# Fitting a nanobody to a HicB-like antitoxin

The site on this HicB-like antitoxin of a Pseudomonadota toxin-antitoxin system mixes nonpolar side chains, acidic groups and exposed backbone across strands, loops and a helix. A nanobody must cover the greasy parts while leaving polar atoms with partners. All structures and binding outcomes here are computed predictions, not laboratory measurements.

Target: MRYPIAIEIGTGETAYGIVVPDLPGCFSAGDTLDEAVVGAGEAVTGWIEAMPGAGGVVPAASAMAAIQGEPAYAGWLFDVVVVEPTDYSGIG

Starting nanobody: QVQLQESGGGLVQAGGSLRLSCTVSGRTSRSTALGWFRQAAGKGREFVAAMLWFADETYHTDSVKGRFTISKDSAKNTMYLQMNSLKPEDTAVYYCAHDSSSYNVFGLEGYANWGQGTQVTVSS

A model of the two together, with the target as the first chain:
Amino acid sequence: MRYPIAIEIGTGETAYGIVVPDLPGCFSAGDTLDEAVVGAGEAVTGWIEAMPGAGGVVPAASAMAAIQGEPAYAGWLFDVVVVEPTDYSGIG
Amino acid sequence: QVQLQESGGGLVQAGGSLRLSCTVSGRTSRSTALGWFRQAAGKGREFVAAMLWFADETYHTDSVKGRFTISKDSAKNTMYLQMNSLKPEDTAVYYCAHDSSSYNVFGLEGYANWGQGTQVTVSS
């Protein structure tokens, strides 16, 4: 599975922040870009493993262009995290 | 080092409104999630609402969606929970919490720092 991520650039007072738009509540942070991106992969894996019981379905990934078009992410960076597909149900 | 102080709780009639505040102090160099949880008498702590400090995304549990609104004022290091159309079942101790572990705003275990809580009582 490949999920687009949006990355808020860190400052001297804030770390890098990452949202995973297709996974509500999933986020990552890091003092460096690399730490935040590595953490995003872990966050996605943990989010999917913590999904609600029998009714839970792993959300489908959005197209990157749709995420890049969101005004809330103006000036952010974008990347993709890759997670192991064998750990999921409901996504073909 | 992170300290959280809630205020704004109290007694209110059903249908009324309250605004809770949570002031965050101490060094917070990492981007984080801020959340509101509540605990009714004899029950476990449950998720109410959360937001990311670095983003505009907000999250609300279904039973409060449309009635409660979480917000922030970064200049004051303060998070708010506006509670409208209050019901007796909203009666609980409300806690603010700060998540520095990254991953999932809904997960109770990710929140390392907690306030002392503020009582909200909604009379029928």

Numbering is sequential along each chain, without an antibody scheme. Every substitution is in the nanobody, and each variant is compared with the baseline, the best design so far.

## 1. A55T and V105H

Problem: Ala55 in CDR2 touches target Trp76, while Val105 in CDR3 lies against target Gly25 and Phe27, pairing backbones with Gly25. What do A55T and V105H do?

Solution: The pair is predicted to impair binding. His105 still hydrogen-bonds to Gly25, but Thr55 finds no steady partner. The pose shifts, giving the nanobody's Arg27 new polar contacts and pulling its Leu52 off target Phe27. Polar groups may suit these nonpolar contacts poorly.

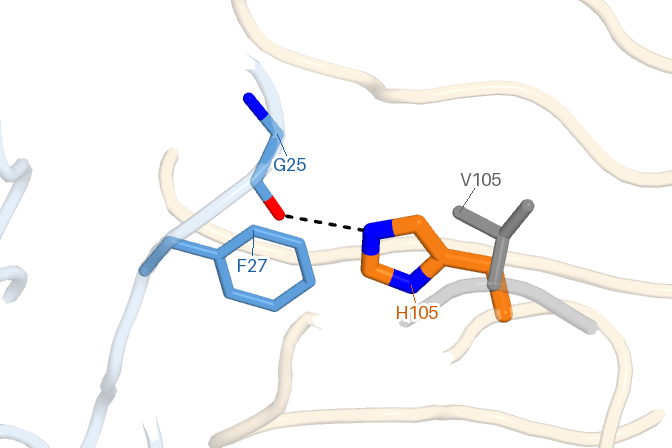
V105H near target Gly25 and Phe27, with the old binder laid onto the new pose, the old side chain gray, the new one orange and target residues blue. Each close-up shows one of several predicted models, with close polar atoms joined by dashes; some don't hold up in repeat predictions, and the text doesn't count them.

## 2. A33Y

Problem: Ala33 in CDR1 rests on target Phe27. How does A33Y fare?

Solution: It is predicted to be severely damaging. No reliable pose emerges, probably because a phenol ring cannot fit where a methyl group sits.

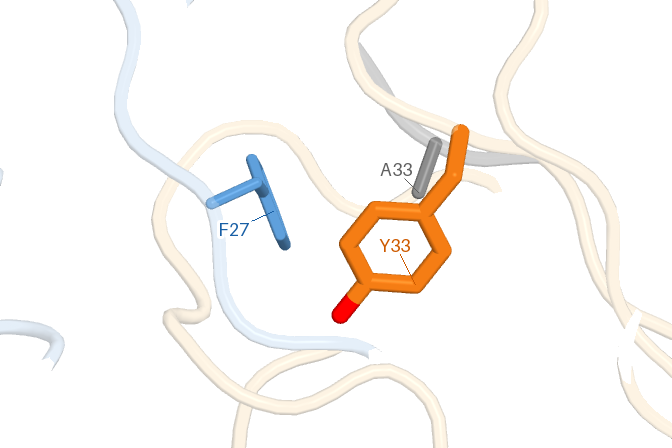
A33Y beside target Phe27.

## 3. Y103F

Problem: Tyr103 in CDR3 pairs backbones with target Phe27, hydrogen-bonds to Glu42 and packs against Glu42 and Ala43. What follows when Y103F removes its hydroxyl?

Solution: The substitution is predicted to be tolerated, with no real gain, so the baseline stands. Phe103 keeps the backbone bond and now touches target Gly46. The lost bond to Glu42 appears dispensable.

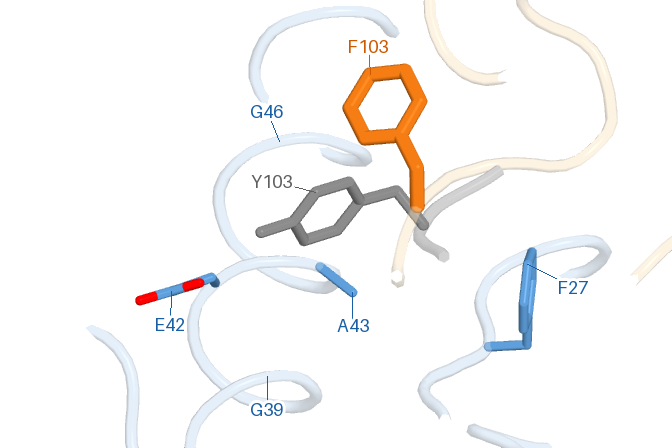
Y103F with target Phe27, Glu42, Ala43 and Gly46.

## 4. L52W

Problem: Leu52 in CDR2 packs against target Phe27. What is the effect of L52W?

Solution: The predicted effect is strongly negative. The model cannot place the binder with confidence, suggesting that this spot needs a close fit that the broad indole does not provide.

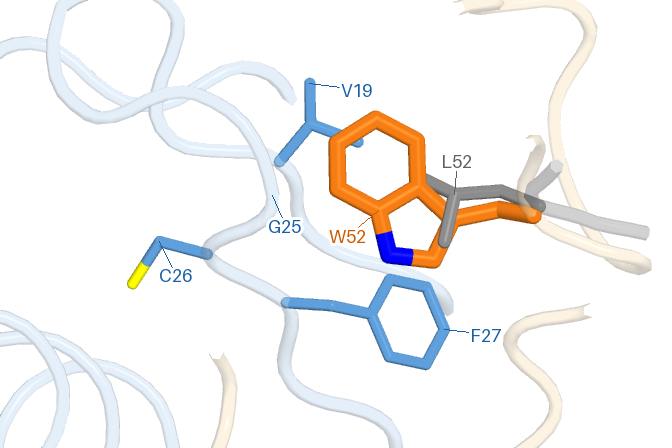
L52W near target Val19 and Phe27.

## 5. N104T and F106R

Problem: In CDR3, Asn104 touches target Trp47, and Phe106 covers target Pro24 and Gly25. How do N104T and F106R perform?

Solution: This variant is far inferior by the score and has no dependable pose. Putting a charge on the nonpolar proline is a plausible cause, though the substitutions are not separated.

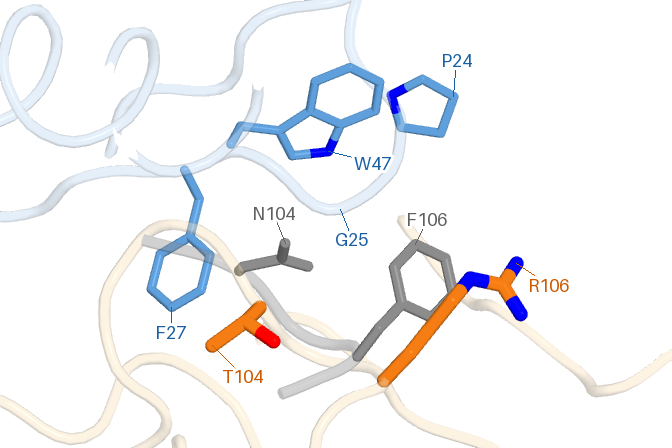
N104T and F106R with target Pro24, Gly25 and Trp47.

## 6. S31N and F54Y

Problem: Ser31 in CDR1 hydrogen-bonds to the backbone of target Ala15. Phe54 in CDR2 lies among target Glu8, Gly17, Ile18, Val19, Phe27 and Trp76. What comes of S31N with F54Y?

Solution: Together they are predicted to impair binding severely, leaving the pose uncertain. Both enlarge a contact residue, and this variant alone cannot assign the blame.

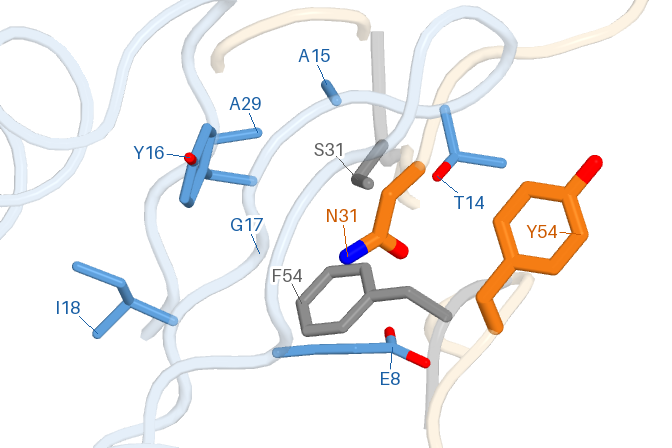
F54Y and S31N near target Glu8, Ala15, Gly17 and Ile18.

## 7. L52M

Problem: L52M gives the Leu52 contact with target Phe27 a flexible, unbranched side chain. How does it fare?

Solution: It is predicted to be very damaging, with no trustworthy pose. Methionine is nonpolar and similar in size, so leucine's branched shape probably matters.

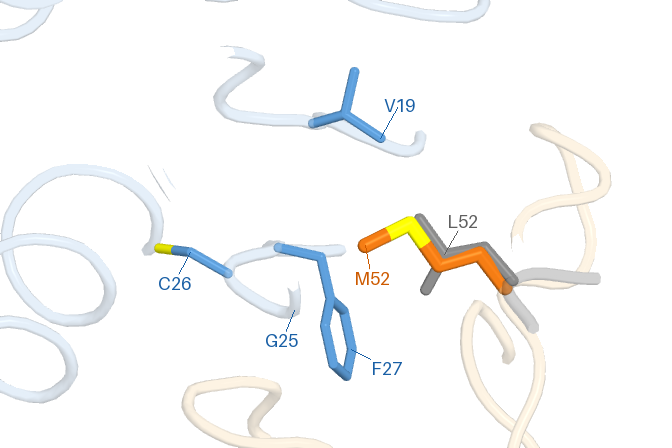
L52M near target Val19 and Phe27.

## 8. F54Y

Problem: Phe54 sits on the target strand from Gly17 to Val19, near Phe27 and Trp76. What does F54Y do alone?

Solution: The predicted effect is sharply negative. One hydroxyl is enough to leave the pose unresolved, perhaps because it is crowded or buried without a partner. This could account for variant 6 without implicating S31N.

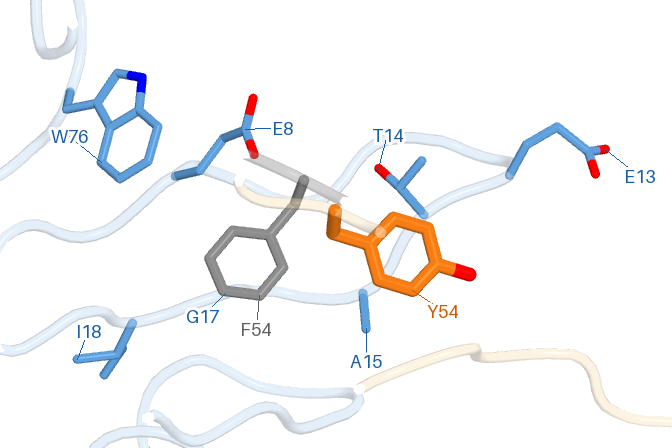
F54Y with target Glu8, Gly17, Ile18 and Trp76.

## 9. S102Q and N104L

Problem: In CDR3, Ser102 touches target Phe27 and Asn104 touches target Trp47. What happens with S102Q and N104L?

Solution: The variant is inferior by the score. Leu104 still meets Trp47, but Gln102 only grazes Phe27, and the nanobody's Phe106 leaves target Pro24 and Gly25. The larger pair may distort the loop.

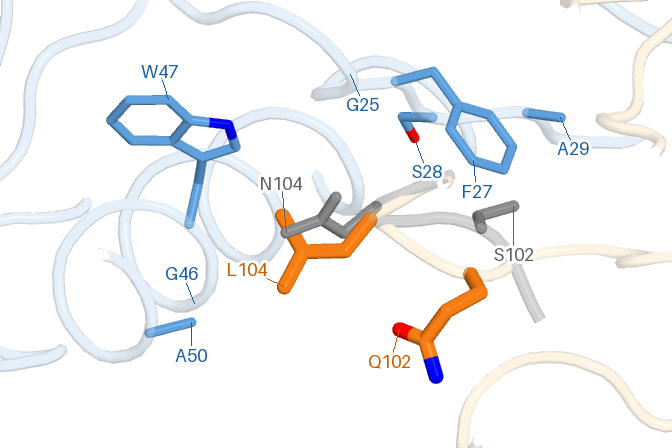
N104L and S102Q with target Phe27 and Trp47.

## 10. R30K and Y59L

Problem: Arg30 in CDR1 forms a salt bridge with target Asp31, and Tyr59 in CDR2 packs on target Pro24 and Gly25. What do R30K and Y59L change?

Solution: They are predicted to impair binding greatly, and no convincing pose remains. Lysine keeps the charge with different geometry, while leucine lacks a flat ring. Either could be responsible.

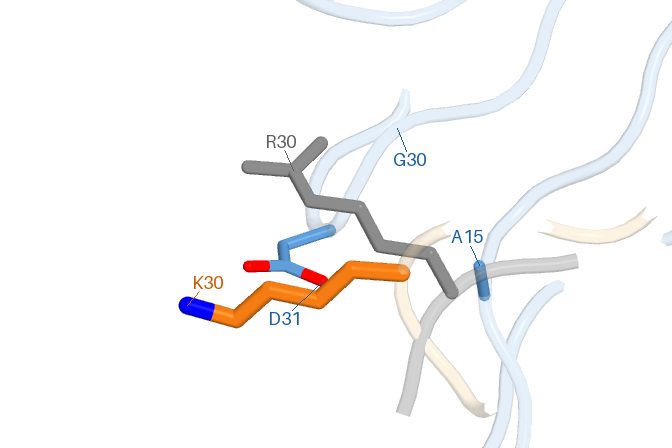
R30K near target Asp31.

## 11. L52P

Problem: L52P replaces the leucine facing target Phe27 with a compact ring. What is the result?

Solution: It is predicted to be highly damaging, again without a reliable pose. Proline shortens the reach and constrains the backbone. All three replacements point to a need for leucine's particular shape.

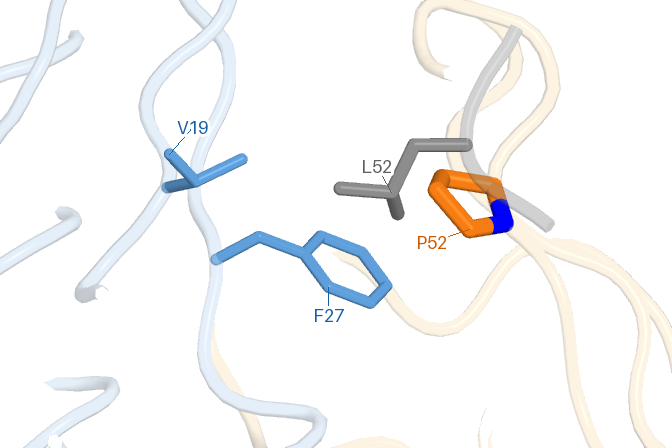
L52P near target Val19 and Phe27.

## 12. S31I

Problem: Ser31 hydrogen-bonds to the backbone of target Ala15. How does the nonpolar substitution S31I perform?

Solution: It is predicted to improve binding and becomes the baseline. Ile31 has no steady target contact. Elsewhere, the nanobody's Asp99 replaces Ser102 against target Phe27, and Phe54 leaves target Glu8. The contacts do not explain the gain, which may come from reshaping CDR1.

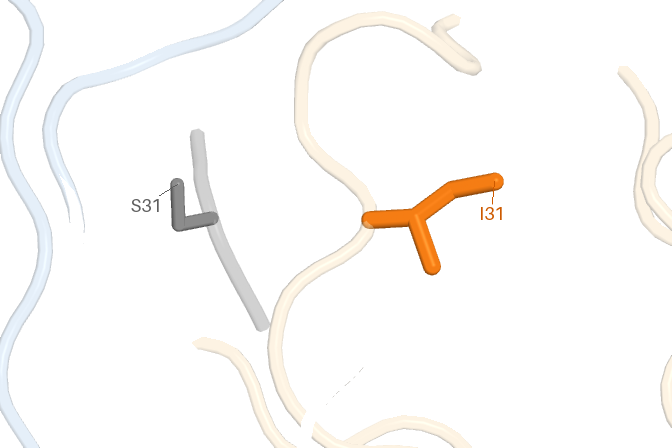
S31I, with the old binder laid onto the new pose and no target residue close enough to draw.

## 13. A55M and E57G

Problem: In CDR2, Ala55 touches target Trp76, while Glu57 packs on target Val19 and hydrogen-bonds to Tyr73. What follows from A55M and E57G?

Solution: The predicted effect is strongly negative. Met55 reaches both Val19 and Trp76, but Gly57 loses hold of the target, and the nanobody's Phe106 leaves Gly25. The added packing may not repay the lost hydrogen bond and a looser backbone.

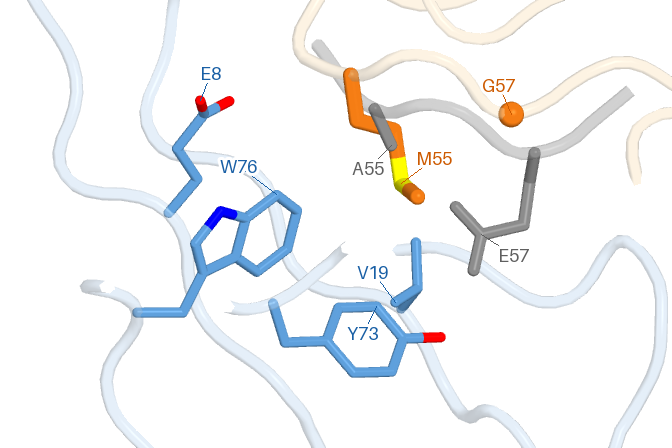
A55M and E57G with target Val19, Tyr73 and Trp76.

## 14. F54W and Y59H

Problem: Phe54 now contacts target Gly17, Ile18, Val19 and Phe27, and Tyr59 covers target Pro24 and Gly25. How do F54W and Y59H fare?

Solution: They are predicted to be damaging. Trp54 retains only Val19 and Phe27, and His59 has no lasting contact. The salt bridge to target Asp31 and packing on target Trp76 and Trp47 also disappear, suggesting that the new rings seat the binder less well.

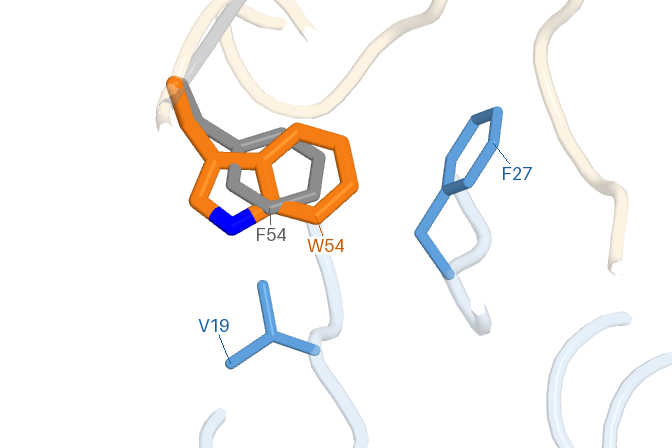
F54W with target Val19 and Phe27, the old binder laid onto the new pose.

## 15. E57D and Y103T

Problem: Glu57 reaches target Val19 and Tyr73. Tyr103 now packs on target Phe27, Ser28 and Ala43, keeping its backbone bond. What do the smaller residues of E57D and Y103T do?

Solution: The pair is predicted to impair binding. Asp57 scarcely reaches its partners, and Thr103 keeps the backbone bond but packs only on Ala43. Lost reach at either position could explain this.

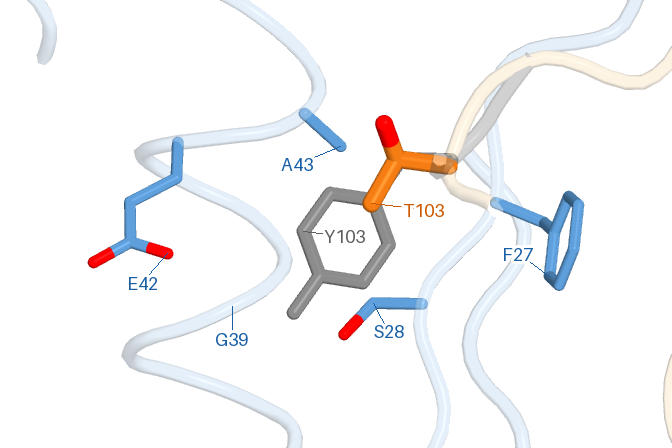
Y103T with target Phe27, Ser28 and Ala43.

## 16. G107L

Problem: Gly107 in CDR3 has no steady contact with the target. What is the effect of G107L?

Solution: It is predicted to be advantageous and joins S31I in the baseline. Leu107 makes no steady contact here either, so the cause is unclear. Replacing glycine may stiffen the loop.

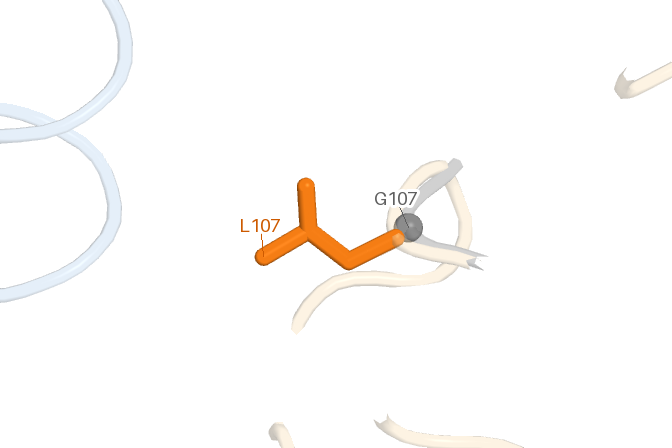
G107L, with no target residue close enough to draw.

## 17. Y59V

Problem: Tyr59 lies across target Pro24 and Gly25. How does Y59V compare?

Solution: It is inferior by the score. Val59 touches only Pro24, while the nanobody's Ala55 loses target Trp76 and Glu57 loses target Val19 and Tyr73. The broad tyrosine ring seems to help seat the rest of CDR2.

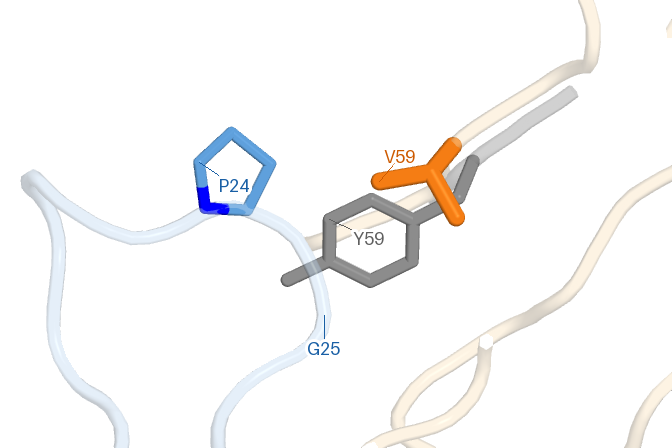
Y59V with target Pro24 and Gly25.

## 18. D99E and S100G

Problem: In CDR3, Asp99 packs against target Phe27, and Ser100 has no steady target contact. What comes of D99E and S100G?

Solution: The predicted effect is positive, and both are carried forward. Glu99 still touches Phe27 and Gly100 has no steady partner, so these contacts offer no explanation. A longer side chain or freer backbone might help the loop settle.

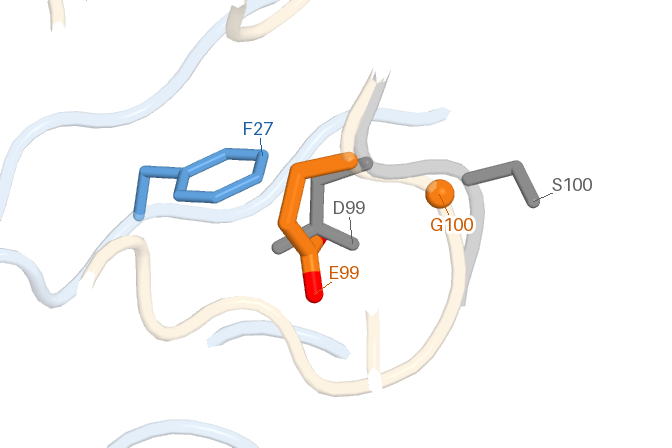
D99E and S100G near target Phe27.

## The resulting design

The best design carries S31I, D99E, S100G and G107L. It is far superior to the start by the score, with a confidently predicted interface. In this model, Leu107 touches target Ala50 and Phe106 also reaches target Met51.

Final nanobody: QVQLQESGGGLVQAGGSLRLSCTVSGRTSRITALGWFRQAAGKGREFVAAMLWFADETYHTDSVKGRFTISKDSAKNTMYLQMNSLKPEDTAVYYCAHEGSSYNVFLLEGYANWGQGTQVTVSS

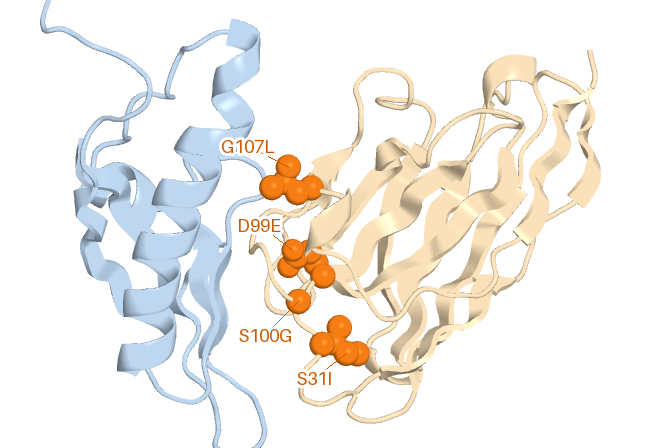
The whole final complex, with the target pale blue, the binder pale orange and side chains that differ from the start as orange spheres.

## What this target wants

The predictions favor a close nonpolar fit around target Phe27: a small residue at binder position 33, leucine at 52 and phenylalanine at 54. They also favor keeping tyrosine at 59 and, less certainly, phenylalanine at 106 over target Pro24 and Gly25. Binder residues 103 and 105 pair backbones with target Phe27 and Gly25, and either tyrosine or phenylalanine suits 103.

At the rim, the favored design keeps Arg30 for target Asp31, Ala55 for Trp76 and Glu57 for Tyr73, although these are only tested in paired substitutions. The predictions argue against bulk at 33, reshaping 52, a hydroxyl at 54 and shrinking 59. The predicted gains come from isoleucine at 31, leucine at 107 and the Glu99 and Gly100 pair, which may act by shaping the loops around the main contacts.